Tuning a nanobody against an HPt domain

The nanobody in this study covers a mostly helical surface on an HPt domain-containing protein from Planctomycetota. Leucine, valine and methionine side chains form a hydrophobic patch there, beside a helix that displays a histidine, a lysine and small residues that leave its backbone accessible. Charged side chains and a loop lie around the edges.

The target sequence, which may be one domain of the full protein, is: MNAKSDMSKLSSEQRQRFASAIERVGDDEDILIVLAEMASEDAPVLMKKLEGEISNGFFDAAAQTAHALKGLLSTFETGEPVEGLQSLIDSARQGDEKETTQLFNSLKPELLNLVDLVSQLP

The starting nanobody is: DVQLVESGGGLVQAGGSLRLSCAASGFTFFTLQEYWGRQAPGKGREWVSDIEWLTGRTYYASSVKGRFTISRDNAKNTLYLQMNNLKPEDTALYYCVKQVLTRGRGLFDVWGQGTQVTVSS

Predicted structure:
């Protein structure tokens, strides 16, 4: 029995999915909710910017944008797809157009799904 | 406001070591990542190393991997870069950056002024 859990703003499914993220913020669900609100505003913008930078061949800029996106999302997820952003960052810093584009295309659906899950937090 | 002040730079012989510090002061809401960059004379800025705030994961540019170590002392609100086996090509202005997330303004970076490292052969 946990009085804090009984007053939780998160569903049981949300607490389970983000259990590690909740632990990282000291078991303070309200901090995670505030971070999620802010991330939901910035993450879609960063995704769109990153796609454009890769399409236009601006790989130094793409690396910076992917780095910002990784920082933002790592609050909520330390594994895939967020871990894959590091590979994208490394590839973009090397100027590898083909690999960077392939990595982004494979990560995009998973990143969009994560952003959606984060945006559903109260 | 957040201020970042780097220190610990200087002149050192090739093969030597230096430890850079980046003291943060002022008010922040959420820090996401902290990193070191450098800029050699007449060249663009280069990312060197970063550390994630909540996870503690560290990352390094290939040119410094194995020689440089990033760390953080949360009690002192200070970021460190231990630089070993220094080479002339490491000569640069080294600066720290704190990536923050705030309500209203969103995601942005706070930059230090930098500290000069000069490696002689």
């Amino acid at each position: 029995m946990n009085a804090k859990s009984d007053m939780s703003k998160l569903s049981s499914e949300q607490r389970q999915r983000f259990a590690s993220a909740i632990e990282r913020v000291g078991d303070d669900e309200d901090i995670l909710i505030v971070l999620a609100e802010m991330a939901s505003e910035d993450a879609p913008v960063l995704m769109k910017k990153l796609e454009g930078e890769i399409s236009n061949g601006f790989f130094d800029a793409a690396a910076q944008t992917a780095h910002a996106l990784k920082g933002l999302l790592s609050t909520f997820e330390t594994g895939e797809p967020v871990e894959g952003l590091q590979s994208l960052i490394d590839s973009a810093r090397q100027g590898d157009e083909k690999e960077t584009t392939q990595l982004f295309n494979s990560l995009k659906p998973e990143l969009l799904n994560l952003v959606d899950l984060v945006s559903q937090l109260p | 406001d957040v201020q970042l002040v780097e220190s610990g730079g200087g002149l050192v012989q090739a093969g030597g070591s230096l430890r850079l510090s980046c003291a943060a002061s002022g008010f922040t809401f959420f820090t996401l990542q902290e990193y070191w960059g450098r800029q050699a004379p007449g060249k663009g800025r280069e990312w060197v190393s970063d550390i994630e705030w909540l996870t503690g994961r560290t990352y390094y540019a290939s040119s410094v991997k194995g020689r440089f170590t990033i760390s953080r002392d949360n009690a002192k609100n200070t970021l460190y870069l231990q630089m070993n086996n220094l080479k002339p090509e490491d000569t640069a202005l080294y600066y720290c950056v704190k990536q923050v997330l705030t309500r209203g303004r969103g995601l942005f970076d706070v930059w230090g002024q930098g500290t000069q490292v000069t490696v002689s052969s």

All structures and effects on binding here are a prediction model's presumably sensible estimates, and none has been measured. Residues are numbered sequentially along each chain, without an antibody numbering scheme.

At the start, the binder's CDR1 lies across the hydrophobic patch and the helix carrying target H67. CDR2 reaches toward target K70 and T78, while CDR3 meets target E37, M38 and D42. Each mutant is built on and compared with the working design, the best one so far, and its substitutions are kept only if the prediction improves.

The first mutant, F30D+T55V, has weaker predicted binding. In CDR1, F30 rests against target V34, L35 and M38, whereas aspartate finds no lasting contact. In CDR2, V55 sits more closely against target R24 and T78 than threonine does, and binder Q99 gains a hydrogen bond to the backbone of target Q64. These gains probably cannot repay the cost of trading a ring on a hydrophobic patch for a charge.

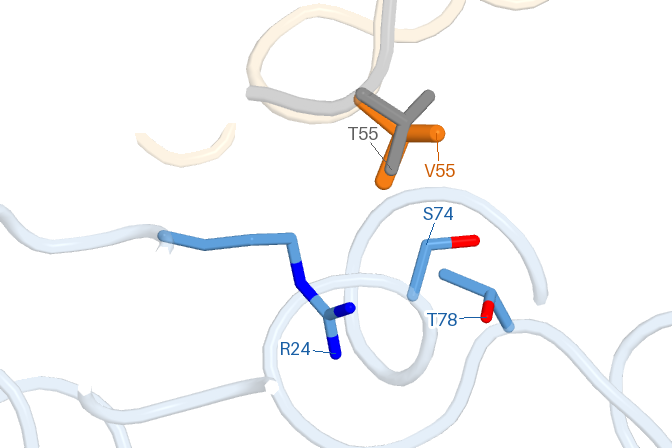
T55V is shown with the old side chain in gray, the new one in orange, and target R24, S74 and T78 in blue. Here and below, any dashes link polar atoms that lie close in one sampled model; the text follows the consensus of the predictions, so the two can differ.

Q33M leaves predicted binding about the same. This CDR1 glutamine touches target H67 and G71 and hydrogen bonds to both the side chain and backbone of H67. Methionine replaces those interactions with packing against target H67 and K70. The exchange appears even, and Q33 stays.

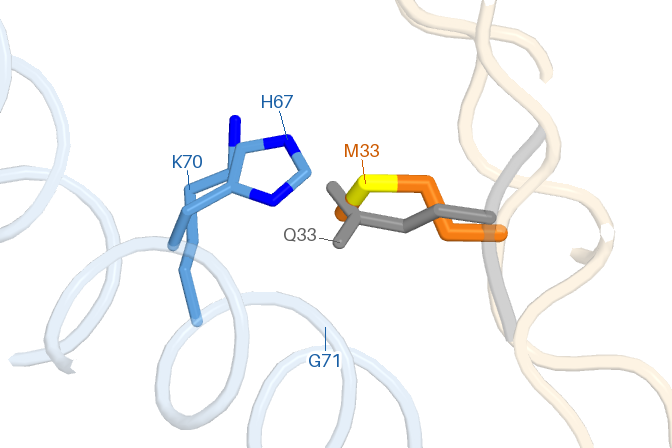
Q33M is shown with target H67, K70 and G71.

F30Y+L32Y is predicted to weaken binding. Of the three target residues under F30, tyrosine keeps only L35, while Y32 meets the same target G71 and L72 as the leucine it replaces. A hydroxyl may suit the hydrophobic patch poorly, although the extra bulk at position 32 could also contribute.

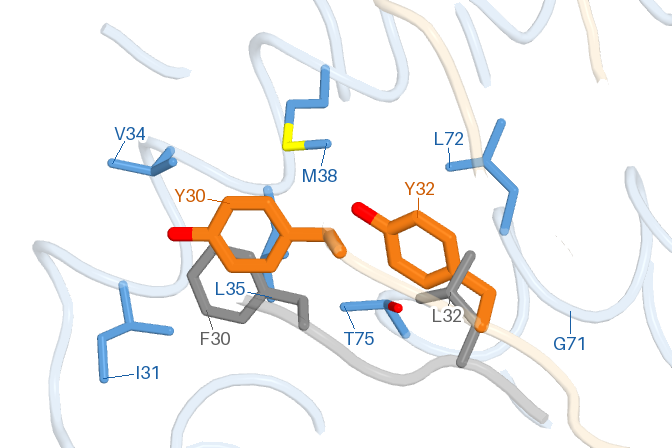
F30Y+L32Y appears among target residues including V34, L35, M38, G71 and L72.

For T55S+R57K, the predicted effect is positive. Both positions are in CDR2, and residue 55 only grazes the target before and after. Lysine preserves the arginine's hydrogen bond to the backbone of target T78, gives up packing on that residue and adds a salt bridge to target E83. Binder L54 also settles against target R24. The new charge pair is a plausible cause, but neither substitution is tested alone. Both enter the working design.

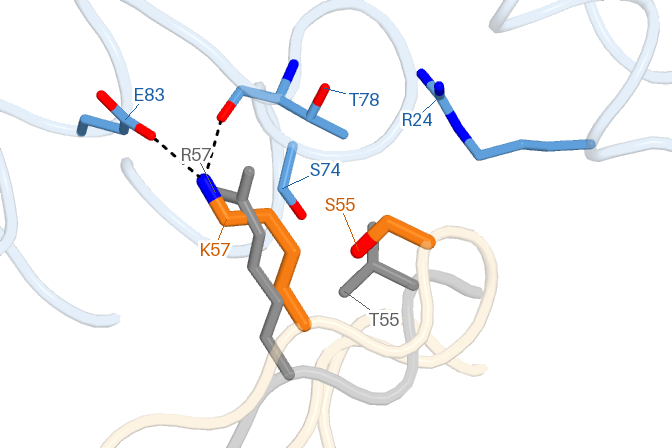
T55S+R57K is shown with target R24, S74, T78 and E83.

L101M+R103H, in CDR3, is predicted to diminish binding. Methionine retains the leucine's contacts with target M38 and L72 and also reaches target L35. Histidine leans on target M38 but loses the salt bridge that R103 makes with target E37. Being shorter and mostly uncharged, it is probably a poor partner for that glutamate.

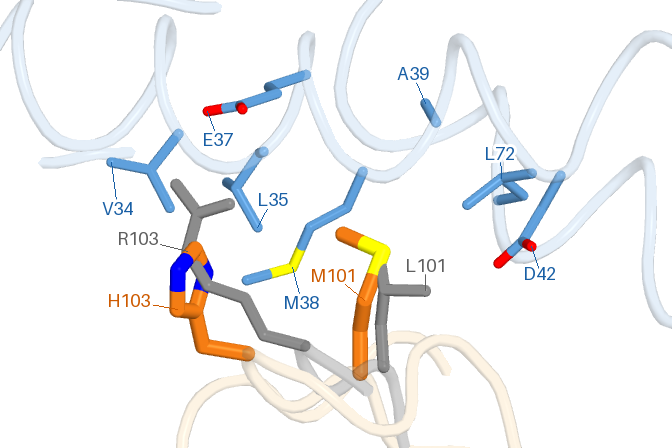
L101M+R103H is drawn near target L35, E37, M38 and L72.

With L32R, predicted binding is far weaker. The leucine lies against target G71 and L72, while arginine merely brushes these and target L35 and T75. This lone substitution suggests that a long, charged side chain is ill suited to a close, largely nonpolar part of the interface.

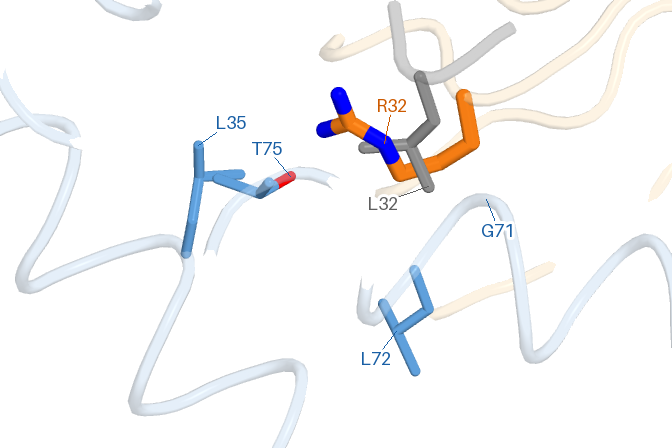
L32R is shown with target L35, G71, L72 and T75.

Q99I+T102L has a strongly negative predicted effect. In CDR3, isoleucine turns the glutamine's glancing contact into packing against target H67 and A68, and L102 loses the threonine's faint touch on target M38. Binder D50 gains contact with target H67, but binder L101 leaves target L72, and binder Q33 loses a hydrogen bond that it makes to target K70 in the working design. The added hydrophobic groups may unsettle their neighbors more than they help.

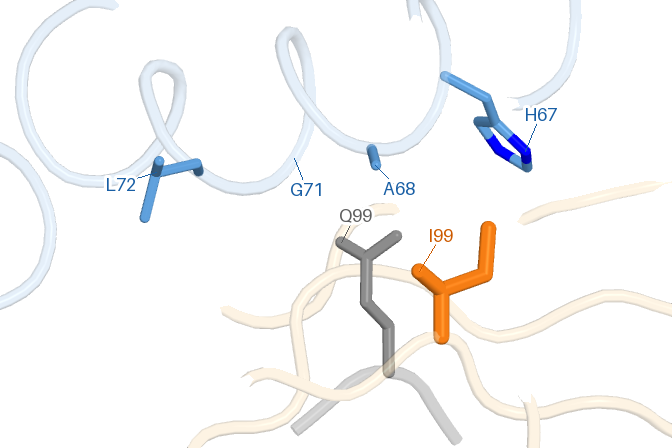
Q99I appears beside target H67, A68, G71 and L72.

Predicted binding is weaker for E52Y+R103I. In CDR2, E52 now rests on target S74, and tyrosine extends that contact to target K70 and G71. However, I103 only skims target M38 and cannot pair with target E37, and the bond from binder Q33 to target K70 disappears. The lost polar interactions may outweigh the broader packing.

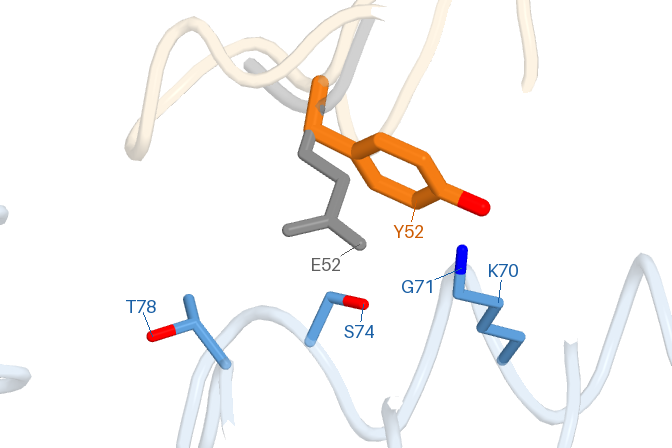
E52Y is shown with target K70, G71, S74 and T78.

F30W+R103L is predicted to weaken binding. Tryptophan keeps target L35 and reaches target I31, but leaves V34 and M38. L103 lies against target M38 in place of the salt bridge to E37, and binder Q33 again loses its bond to target K70. Histidine, isoleucine and leucine at position 103 all accompany a decline, which suggests that the charge matters, though each comes with a second substitution.

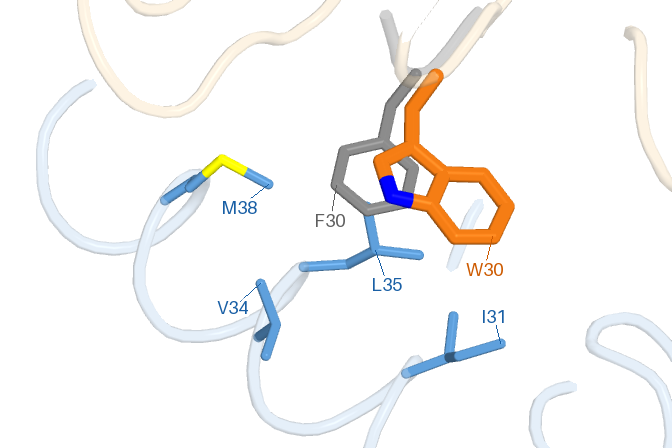
F30W is drawn with target I31, V34, L35 and M38.

The CDR3 mutant L101F+G106Y is predicted to diminish binding sharply. Phenylalanine contacts target M38 and L72 just as leucine does. G106 lightly touches target D42, whereas Y106 has no stable partner, and the bond between binder Q33 and target K70 is lost. These small contact changes do not explain so large a drop. The loop may need glycine's flexibility or lack room for the rings.

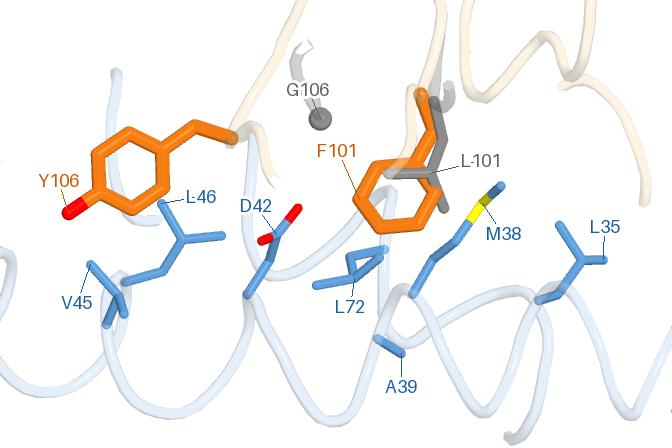
L101F+G106Y appears among target residues including M38, D42 and L72.

For S55T+K57E, the predicted effect is negative. The restored threonine remains marginal to the interface. E57 loses both the hydrogen bond to target T78 and the salt bridge to target E83, which would be expected to repel it. Binder E52 gains a hydrogen bond to target S74, while binder Q33 loses its own to target K70. The result fits a preference for positive charge at position 57.

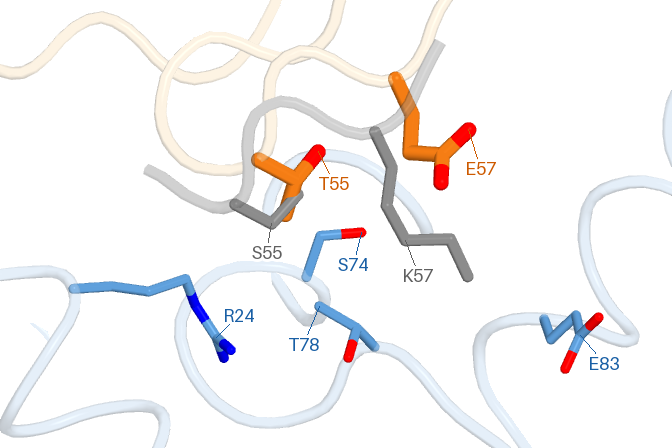
S55T+K57E is shown with target R24, S74, T78 and E83.

Q33M, now made alongside S55 and K57, is predicted to strengthen binding. Methionine gives up hydrogen bonds to target K70 and the H67 backbone but stays against target H67 and G71. Its neighbors adjust: binder Y59 meets target K70, and binder Q99 contacts target G71 and hydrogen bonds to the backbone of target A68. These gains may explain the benefit, and M33 joins the working design. A substitution that is neutral in one background can be worth retesting in another.

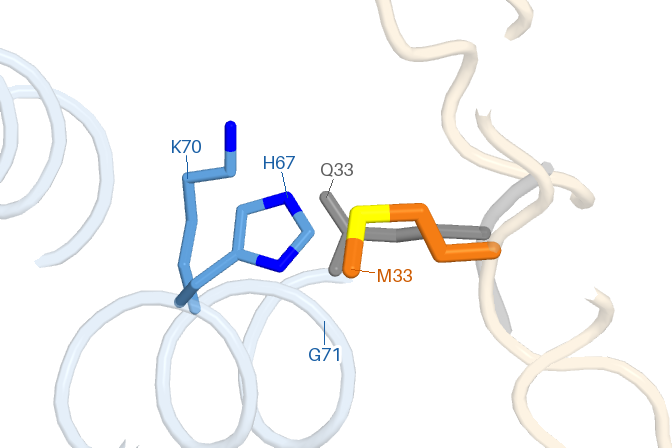
Q33M is drawn beside target H67, K70 and G71.

F30M+G106S gives far weaker predicted binding. It replaces the ring that covers target V34, L35 and M38, along with the glycine near target D42. The mutant cannot be placed reliably on the target, so there are no new contacts to interpret, and either substitution could be responsible.

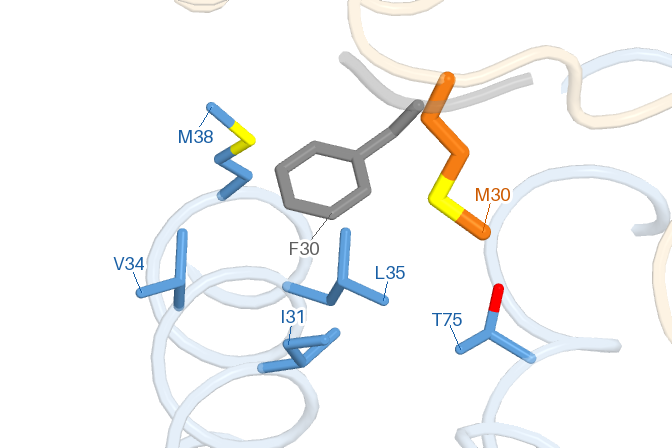
F30M is shown with target I31, V34, L35, M38 and T75.

T102S makes essentially no difference to predicted binding. Threonine and serine both just graze target M38, so the threonine's methyl group seems to contribute little. The working design retains T102.

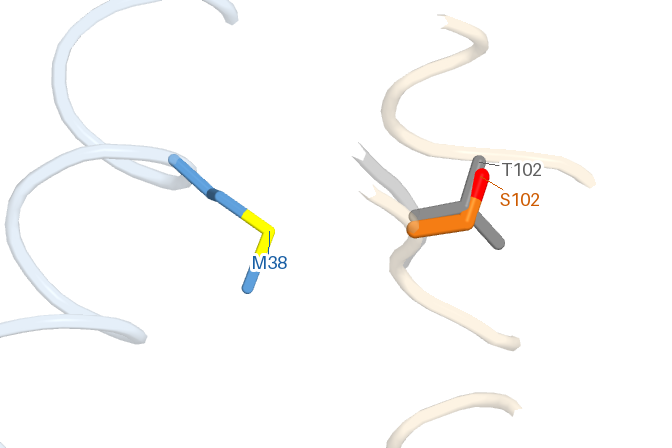
T102S appears next to target M38.

L32D is predicted to weaken binding greatly. Aspartate holds neither of the leucine's contacts with target G71 and L72, and the nanobody shifts on the target. Binder F30, L54 and Q99 lose packing on target V34, R24 and G71, respectively. In exchange, Q99 hydrogen bonds to target H67 and the Q64 backbone, and binder L101 meets target D42. Together with L32R, this suggests that either charge is costly to bury here.

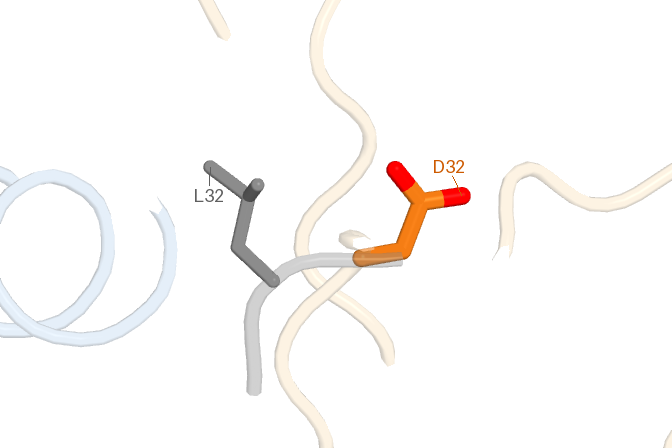
L32D is shown with the old binder laid onto the new pose and no target residue near enough to draw.

L32T+G104S is predicted to boost binding. The smaller, uncharged threonine keeps target L72 and releases G71, while CDR3 position 104 has no lasting target contact as glycine or serine. Binder F30 trades target V34 and M38 for T75, binder Q99 gains a hydrogen bond to the backbone of target L72, and binder L107 packs against target A68. Threonine may let its neighbors settle closer, or serine may influence the shape of CDR3. Both are carried forward.

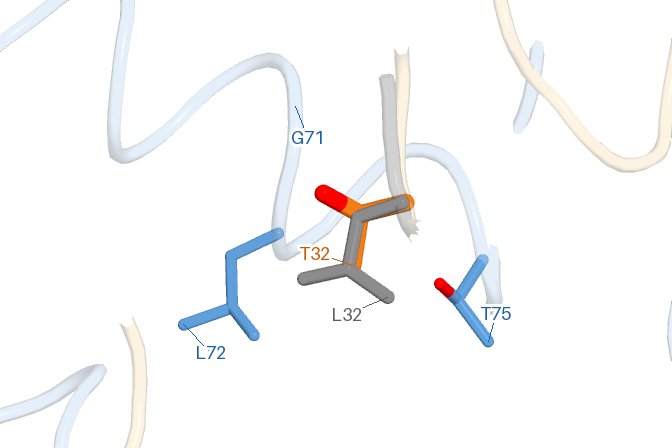
L32T is drawn with target G71, L72 and T75.

With M33A, the predicted effect is strongly negative. Alanine loses the methionine's contacts with target H67 and G71. Framework residue W47 also loses its packing and hydrogen bond with target H67, and binder Q99 loses its bond to target A68. New contacts from binder T32 to target G71 and from binder D50 to target H67 apparently do not compensate. Position 33 seems to need enough length to reach the helix, and M33 stays.

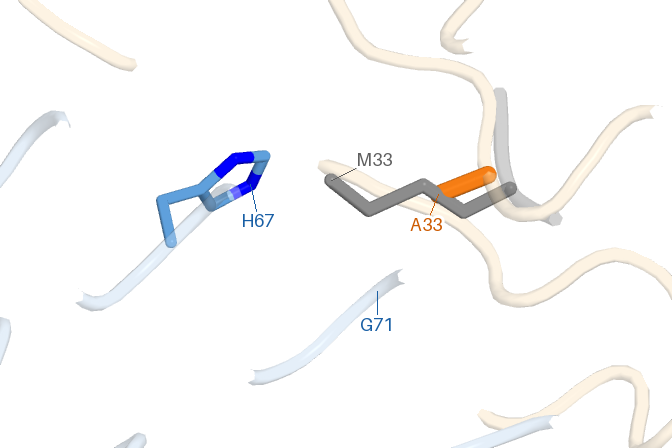
M33A is shown with target H67 and G71.

The best design overall carries L32T+Q33M+T55S+R57K+G104S. Its predicted binding is far stronger than that of the starting nanobody, and its interface is modelled with confidence.

Its sequence is: DVQLVESGGGLVQAGGSLRLSCAASGFTFFTTMEYWGRQAPGKGREWVSDIEWLSGKTYYASSVKGRFTISRDNAKNTLYLQMNNLKPEDTALYYCVKQVLTRSRGLFDVWGQGTQVTVSS

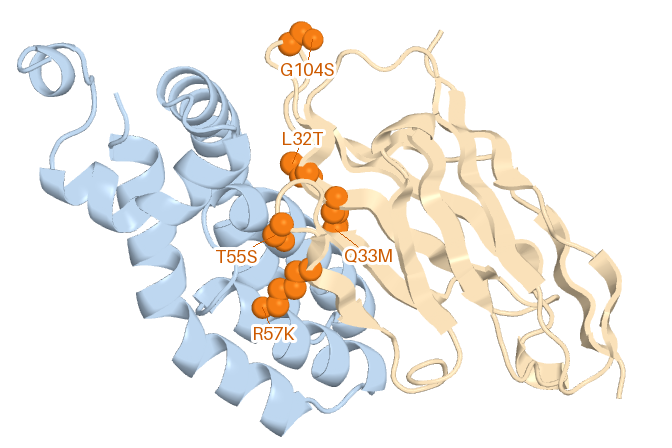
The whole complex is shown with the target in pale blue, the binder in pale orange and the side chains that differ from the start as orange spheres.

Against this target, the predictions favor uncharged side chains of suitable size at the center of the interface. Binder M33 covers target H67 and G71, a compact T32 sits against target L72, and Q99 hydrogen bonds to the backbone of the same helix. F30 and L101 cover the hydrophobic patch, and no mutant replacing either improves the prediction, although each has another substitution too. Binder Y35, W47, D50, L54, Y59 and L107 supply further contacts but are never varied.

At the edges, the predictions favor positive side chains facing the target's glutamates, with binder K57 at E83 and binder R103 at E37. The clearest things to avoid are a charge at binder position 32 and truncation to alanine at position 33. Paired substitutions also argue, less directly, against an acid at 30 or 57, against replacing G106, and against trading the polar groups of Q99 or R103 for hydrophobic ones.